The target, a DUF2218 domain-containing protein from an unclassified Schaalia, possibly just one domain of it: MTITSTGTCATSRAARYSKQLVSHMSRRHGGEWDSEADRGYILFPTTRADLKCADDMMTITVEAEDEETATFLEDVIERHLVKFGAKDNLTMQWTRS

The starting nanobody: QVQLVESGGGSVQAGGSLRLSCAASGKTDDIENYGWFRQAPGKEREGVAALDPFHGKAYYADSVKGRFTVSLDNAKNTVYLQMNSLKPEDTALYYCAAGYYSTPSLGPLLFIDYWGQGTQVTVSA

The site spans helical target residues, including His24, Phe72, Arg79 and His80, a strand bearing Phe44, and loop residues such as Arg28 and Pro45. Numbering is sequential along each chain, without an antibody scheme. All structures and effects come from computation and interface scoring, with no experiment behind them. Each variant is compared with the reference, the best design so far.

## Positions 107 and 111

The binder's Gly107 grazes target Glu68 and Phe72, while its Phe111 lies against target Phe44, Pro45, Thr69, Phe72 and Leu73. What do G107A and F111Y do?

The variant is about level by the score, so the reference stays. Ala107 finds no steady partner, and Tyr111 keeps the ring's contacts except Thr69, suggesting room for a hydroxyl.

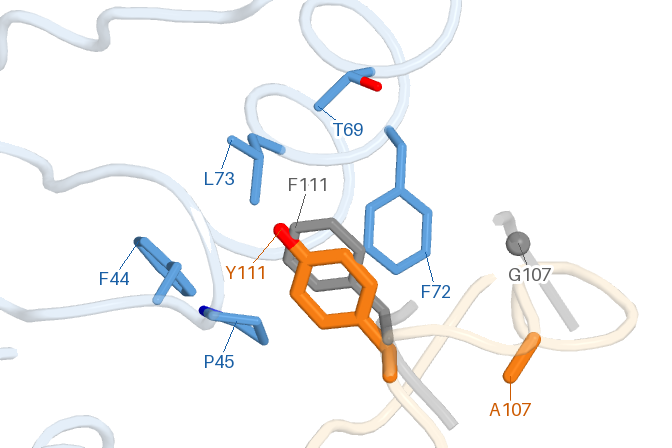
F111Y and G107A near target Phe44, Pro45 and Phe72, with old side chains gray, new ones orange and target residues blue. Only one of the repeated predictions is pictured each time, with dashes for its possible hydrogen bonds; only those that persist from model to model count as bonds in the text.

## Positions 32 and 101

Binder Glu32 hydrogen-bonds to target His24 and His80. Binder Tyr101 packs against target Met25, Phe44 and Val76 and hydrogen-bonds to His29. How do E32V and Y101V fare?

They are far inferior by the score, with no reliable placement. Valine's short, nonpolar side chain probably replaces neither set of interactions.

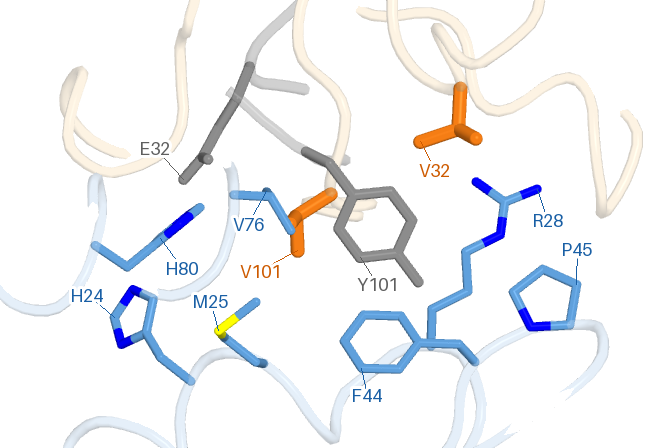
Y101V and E32V with target His24, Met25, Phe44 and His80.

## Positions 102, 108 and 114

Binder Pro108 rests on target Glu68 and Phe72; binder Ser102 and Tyr114 only brush the target. What follows from S102G, P108H and Y114P?

A far inferior score follows, and the pose is uncertain. Moving prolines and adding glycine may reshape CDR3, the main binding loop.

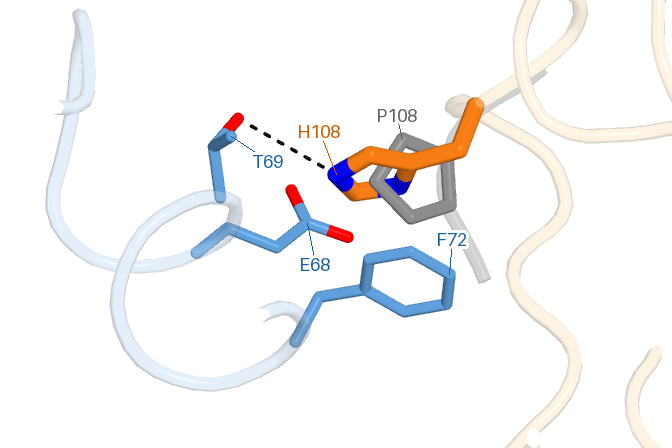
P108H with target Glu68, Thr69 and Phe72.

## Positions 108 and 111

Binder Pro108 and Phe111 both touch target Phe72. What if P108Y adds an aromatic ring while F111V removes one?

The variant is inferior by the score and cannot be placed confidently. Valine may underfill the hydrophobic patch, or the loop may miss proline's rigidity.

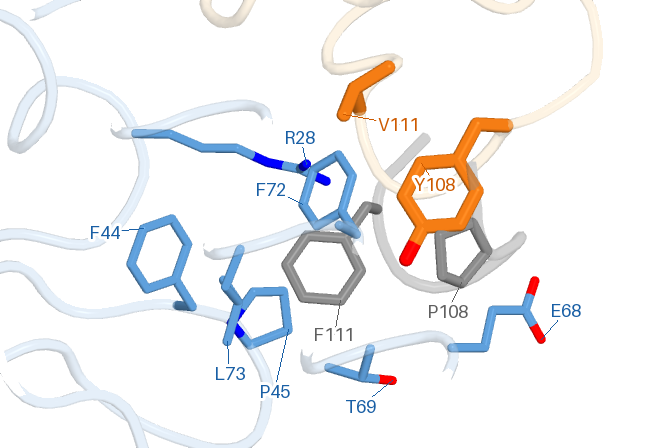
F111V and P108Y with target Phe44, Glu68 and Phe72.

## Positions 100 and 114

Binder Tyr100 leans on target Arg28, which binder Tyr114 scarcely reaches. What happens with Y100W and Y114D?

By the score, this pair is far inferior. Tryptophan can stack on arginine and aspartate can pair with it, but no dependable pose emerges, and the contacts leave the result unexplained.

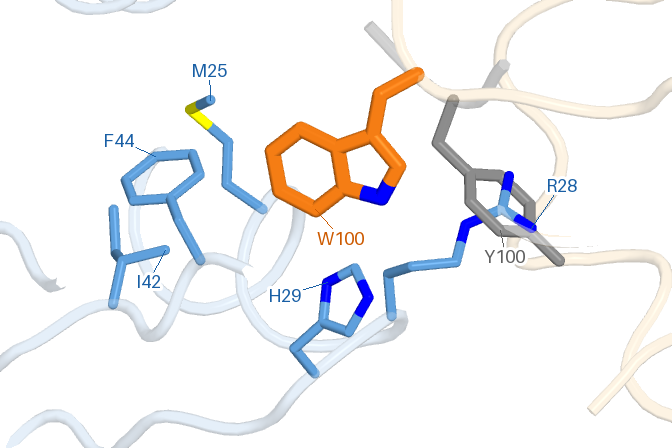
Y100W with target Met25, Arg28 and His29.

## Positions 30, 100, 102 and 114

Binder Asp30 forms a salt bridge with target Arg27, Tyr100 meets target Arg28, and the binder's Ser102 and Tyr114 are peripheral. Where do D30A, Y100R, S102Y and Y114H lead?

They give a far inferior score and an unresolved pose. Removing an acid and adding a base plausibly suits this arginine-rich edge poorly.

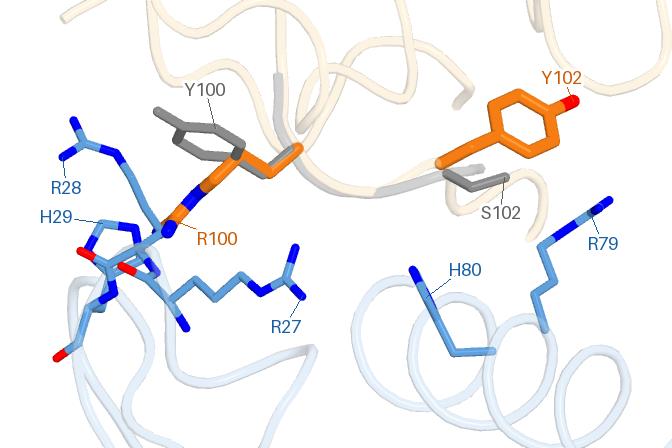
Y100R and S102Y, overlaid on the reference pose, with target Arg27, Arg28 and His80.

## Positions 101 and 113

Binder Tyr101 and Asp113 both hydrogen-bond to target His29, and Asp113 also pairs with target Arg28. What is the effect of Y101I and D113Q?

The variant proves far inferior by the score, without a trustworthy pose. Isoleucine lacks the ring and hydroxyl, and glutamine the charge; either loss could matter.

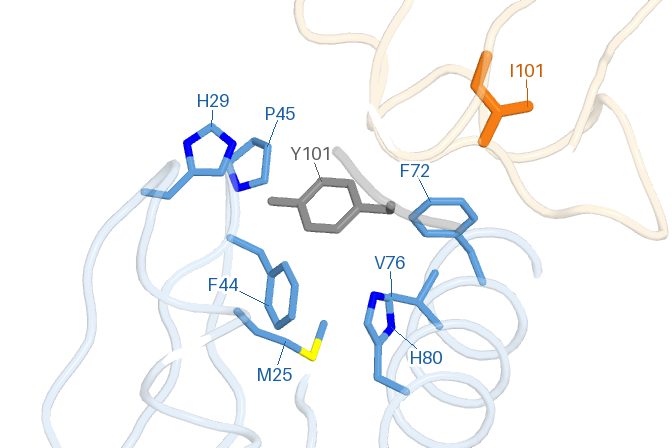
Y101I, overlaid on the reference pose, with target Met25, His29 and Phe44.

## Positions 54, 107, 108 and 111

Binder Phe54 packs against target His80 and Lys83, while binder Gly107, Pro108 and Phe111 surround target Phe72. How do F54T, G107P, P108Y and F111L compare?

Their score is far inferior, and the placement is doubtful. Losing both phenylalanines may cost packing, while the shifted proline may distort the loop.

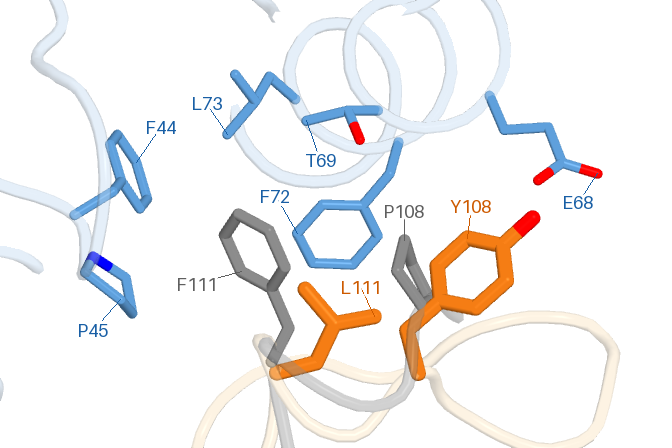
F111L and P108Y with target Phe44, Glu68 and Phe72.

## Positions 104, 108 and 114

Binder Pro104 touches target Arg79, Pro108 touches target Glu68 and Phe72, and Tyr114 skims target Arg28. What comes of P104W, P108N and Y114W?

The result is inferior by the score, with no convincing pose. Added bulk or lost proline rigidity might be responsible.

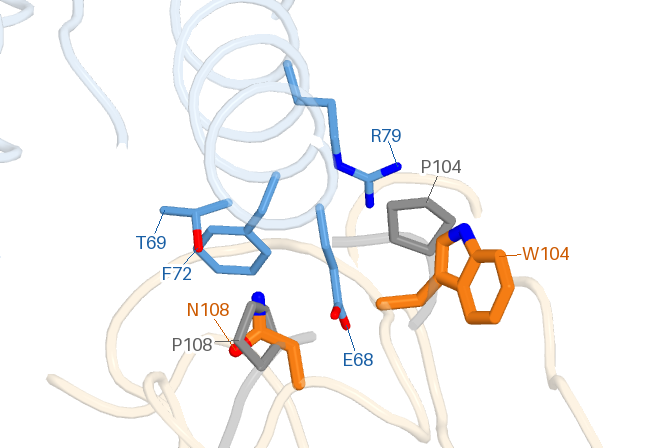
P104W and P108N with target Glu68, Phe72 and Arg79.

## Positions 30, 103 and 110

Binder Asp30 pairs with target Arg27, Thr103 meets target Phe72, and Leu110 covers target Pro45 and Thr46. What do D30R, T103L and L110F bring?

They bring an inferior score and no settled pose. The new arginine may repel Arg27, and the larger hydrophobic residues may crowd their neighbors.

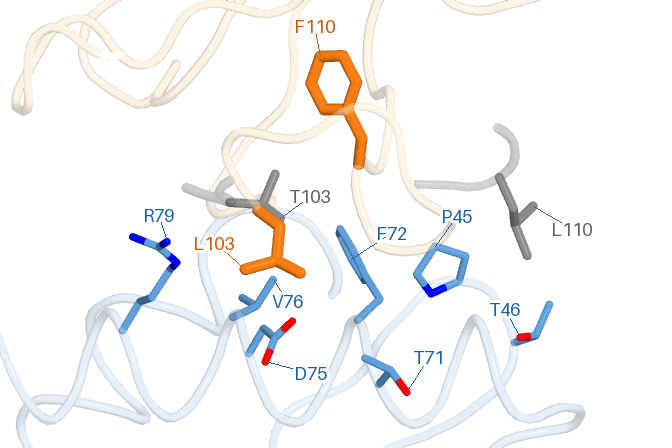
L110F and T103L, overlaid on the reference pose, with target Pro45, Thr46 and Phe72.

## Positions 30, 52, 101 and 110

Binder Asp30 and Asp52 pair with target Arg27 and Arg79, respectively; binder Tyr101 and Leu110 pack around target Phe44 and Pro45. How do D30Q, D52W, Y101T and L110W perform?

This variant is inferior by the score, its position uncertain. Neither salt bridge can survive these substitutions, one plausible cause among several.

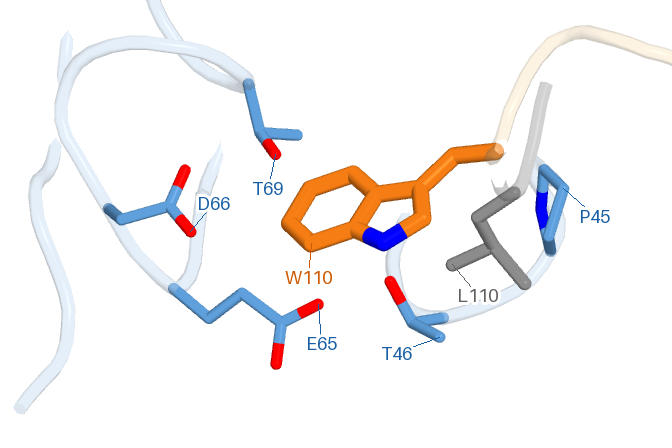
L110W, overlaid on the reference pose, with target Pro45, Thr46 and Thr69.

## Positions 101, 103 and 107

Binder Tyr101 contacts target Met25, His29, Phe44 and Val76, while binder Thr103 and Gly107 flank target Phe72. What about Y101M, T103I and G107L?

The score is inferior, and no pose is credible. Hydrophobicity alone seems insufficient: methionine lacks tyrosine's shape, and space beside Phe72 may be tight.

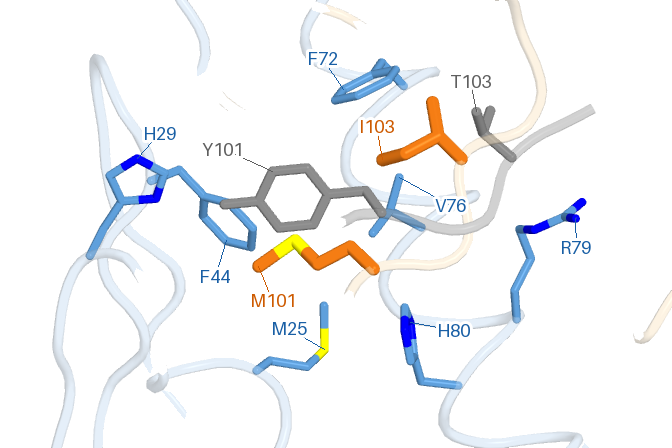
Y101M and T103I with target Met25, Phe44 and Phe72.

## Positions 103, 104 and 107

Binder Thr103 rests on target Phe72, Pro104 rests on target Arg79, and Gly107 grazes target Glu68 and Phe72. What do T103S, P104G and G107A change?

The variant is superior by the score, and all three mutations enter the reference. Ser103 packs against target Phe72 and Asp75 and gains a backbone-mediated hydrogen bond with Arg79. Gly104 makes only glancing contact, while Ala107 now packs against Phe72. Small residues may let the loop settle against the helix, though no mutation is tested alone.

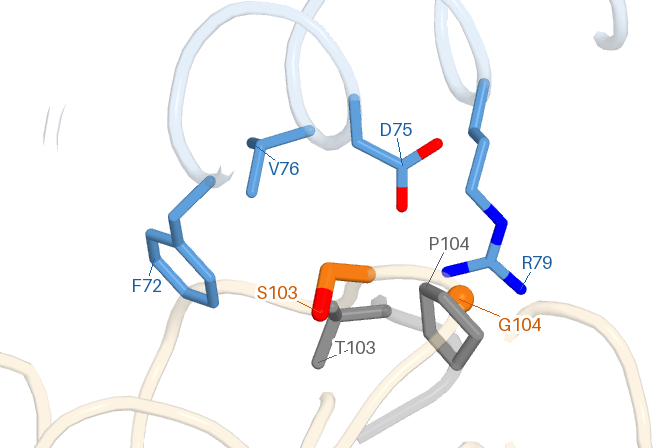
T103S and P104G with target Phe72, Asp75 and Arg79.

## Positions 54, 55, 110 and 113

Binder Phe54 now contacts target His24, His80 and Lys83, and His55 hydrogen-bonds to target Arg79. Binder Leu110 covers target Pro45 and Thr46, while Asp113 only skims target His29. How do F54Y, H55S, L110F and D113Q fare?

Together they are inferior by the score. Tyr54 and Ser55 have no stable contacts, Phe110 keeps only Thr46, and Gln113 remains marginal. Binder Glu32 loses its bond to target His24, and Asp30 switches from target Arg27 to Arg28. The binder's CDR2 loop appears to disengage.

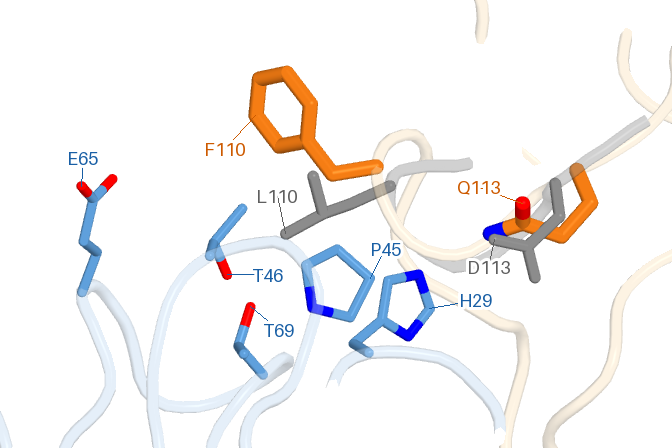
L110F and D113Q with target His29, Pro45 and Thr46.

## Positions 110 and 111

Binder Leu110 lies against target Pro45 and Thr46, and Phe111 against target Pro45, Thr69, Phe72 and Leu73. What happens with L110A and F111Y?

The pair is superior by the score and joins the reference. Ala110 makes little contact, but Tyr111 adds packing against target Phe44 and Thr46 and hydrogen-bonds to Thr46. Binder Ser103 gains a bond to target Asp75, although Glu32 and Phe54 lose some contacts. Since F111Y also appeared in a level variant, context probably matters: alanine may make room for the tyrosine.

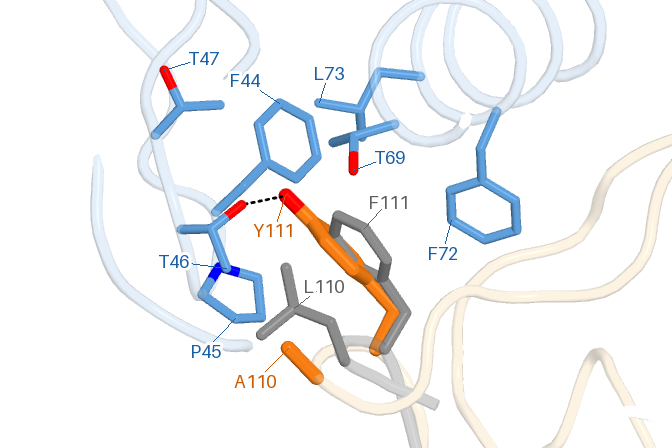
F111Y and L110A with target Phe44, Thr46 and Phe72.

## Positions 53, 55, 99 and 106

Binder Pro53 and Gly99 have no steady target partners, His55 now just brushes target Arg79, and Leu106 brushes target Glu68 and Phe72. What follows from P53L, H55G, G99W and L106F?

A superior score follows, and all four are carried forward. None makes substantial target contact, so direct interactions do not explain the gain. Binder Glu32 regains its bond to target His24 and packing on His80, and Phe54 reaches target Arg79, while binder Ser103 and Gly104 lose bonds to target Asp75. The effect may be indirect, through loop shape.

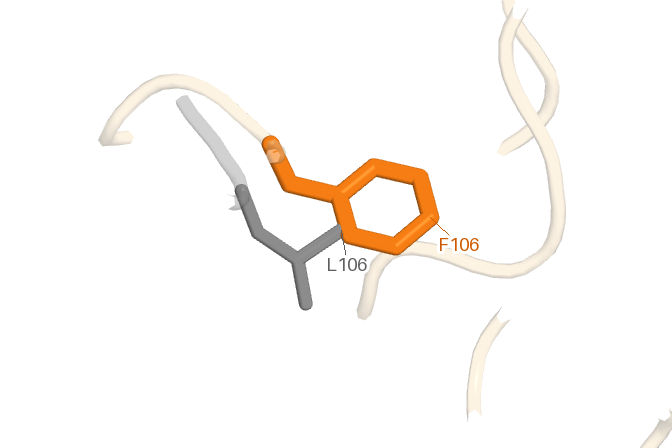
L106F, with no target residue close enough to draw.

## Positions 32, 52, 107 and 108

Binder Glu32 bonds to target His24 and His80, Asp52 pairs with target Arg79, and binder Ala107 and Pro108 press against target Phe72. What do E32H, D52Q, A107I and P108F do?

The variant is far inferior by the score and has no reliable pose. Losing two acids and crowding Phe72 are both plausible causes.

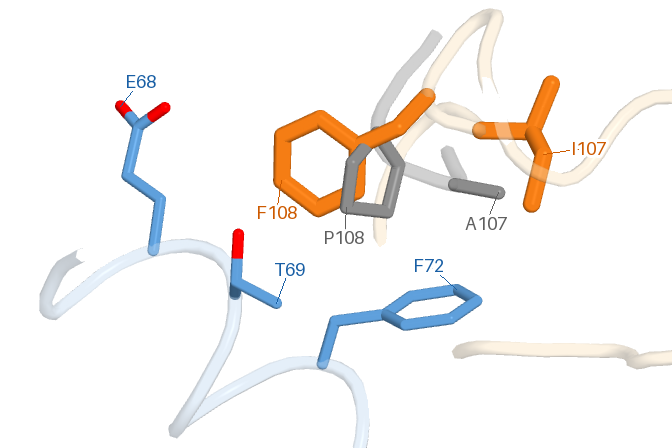
P108F and A107I with target Glu68, Thr69 and Phe72.

## What the predictions favor

The best design overall carries P53L, H55G, G99W, T103S, P104G, L106F, G107A, L110A and F111Y. It is far superior to the start by the score, with a confidently predicted interface.

Its sequence: QVQLVESGGGSVQAGGSLRLSCAASGKTDDIENYGWFRQAPGKEREGVAALDLFGGKAYYADSVKGRFTVSLDNAKNTVYLQMNSLKPEDTALYYCAAWYYSSGSFAPLAYIDYWGQGTQVTVSA

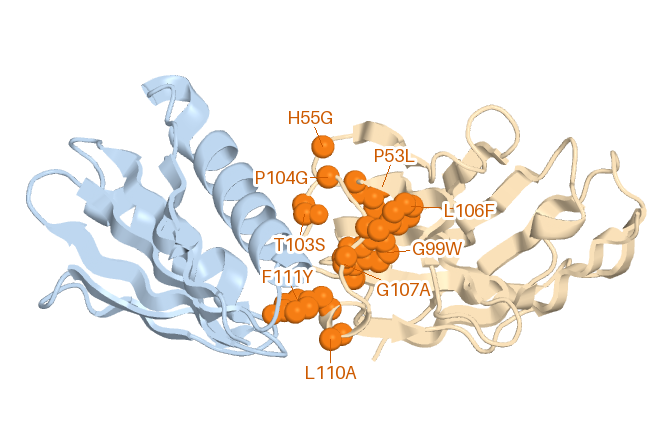
The final complex, with the target pale blue, the binder pale orange and side chains that differ from the start as orange spheres.

The predictions favor aromatic residues at binder positions 101 and 111. Tyr101 packs against target Met25, His29, Phe44, Phe72 and Val76 and bonds to the Met25 backbone. Tyr111 covers the patch around target Phe44, Phe72 and Leu73 and bonds to Thr46. Beside them, compact side chains are preferred: binder Ser103, Ala107 and Pro108 against target Phe72, with Gly104 and Ala110 nearby.

Around this center, the modelled interface pairs binder Asp30 with target Arg27 and Arg28, Glu32 with target His24 and His80, and Asp52 with target Arg79. Binder Phe54 packs against target Arg79, His80 and Lys83, and Tyr100 against target Arg28.

The predictions discourage removing those acids, placing nonaromatic residues at 101 or 111, replacing Pro108, or adding bulk at 103, 104, 107 or 110. Every variant combines mutations, so these preferences are inferences from recurring patterns.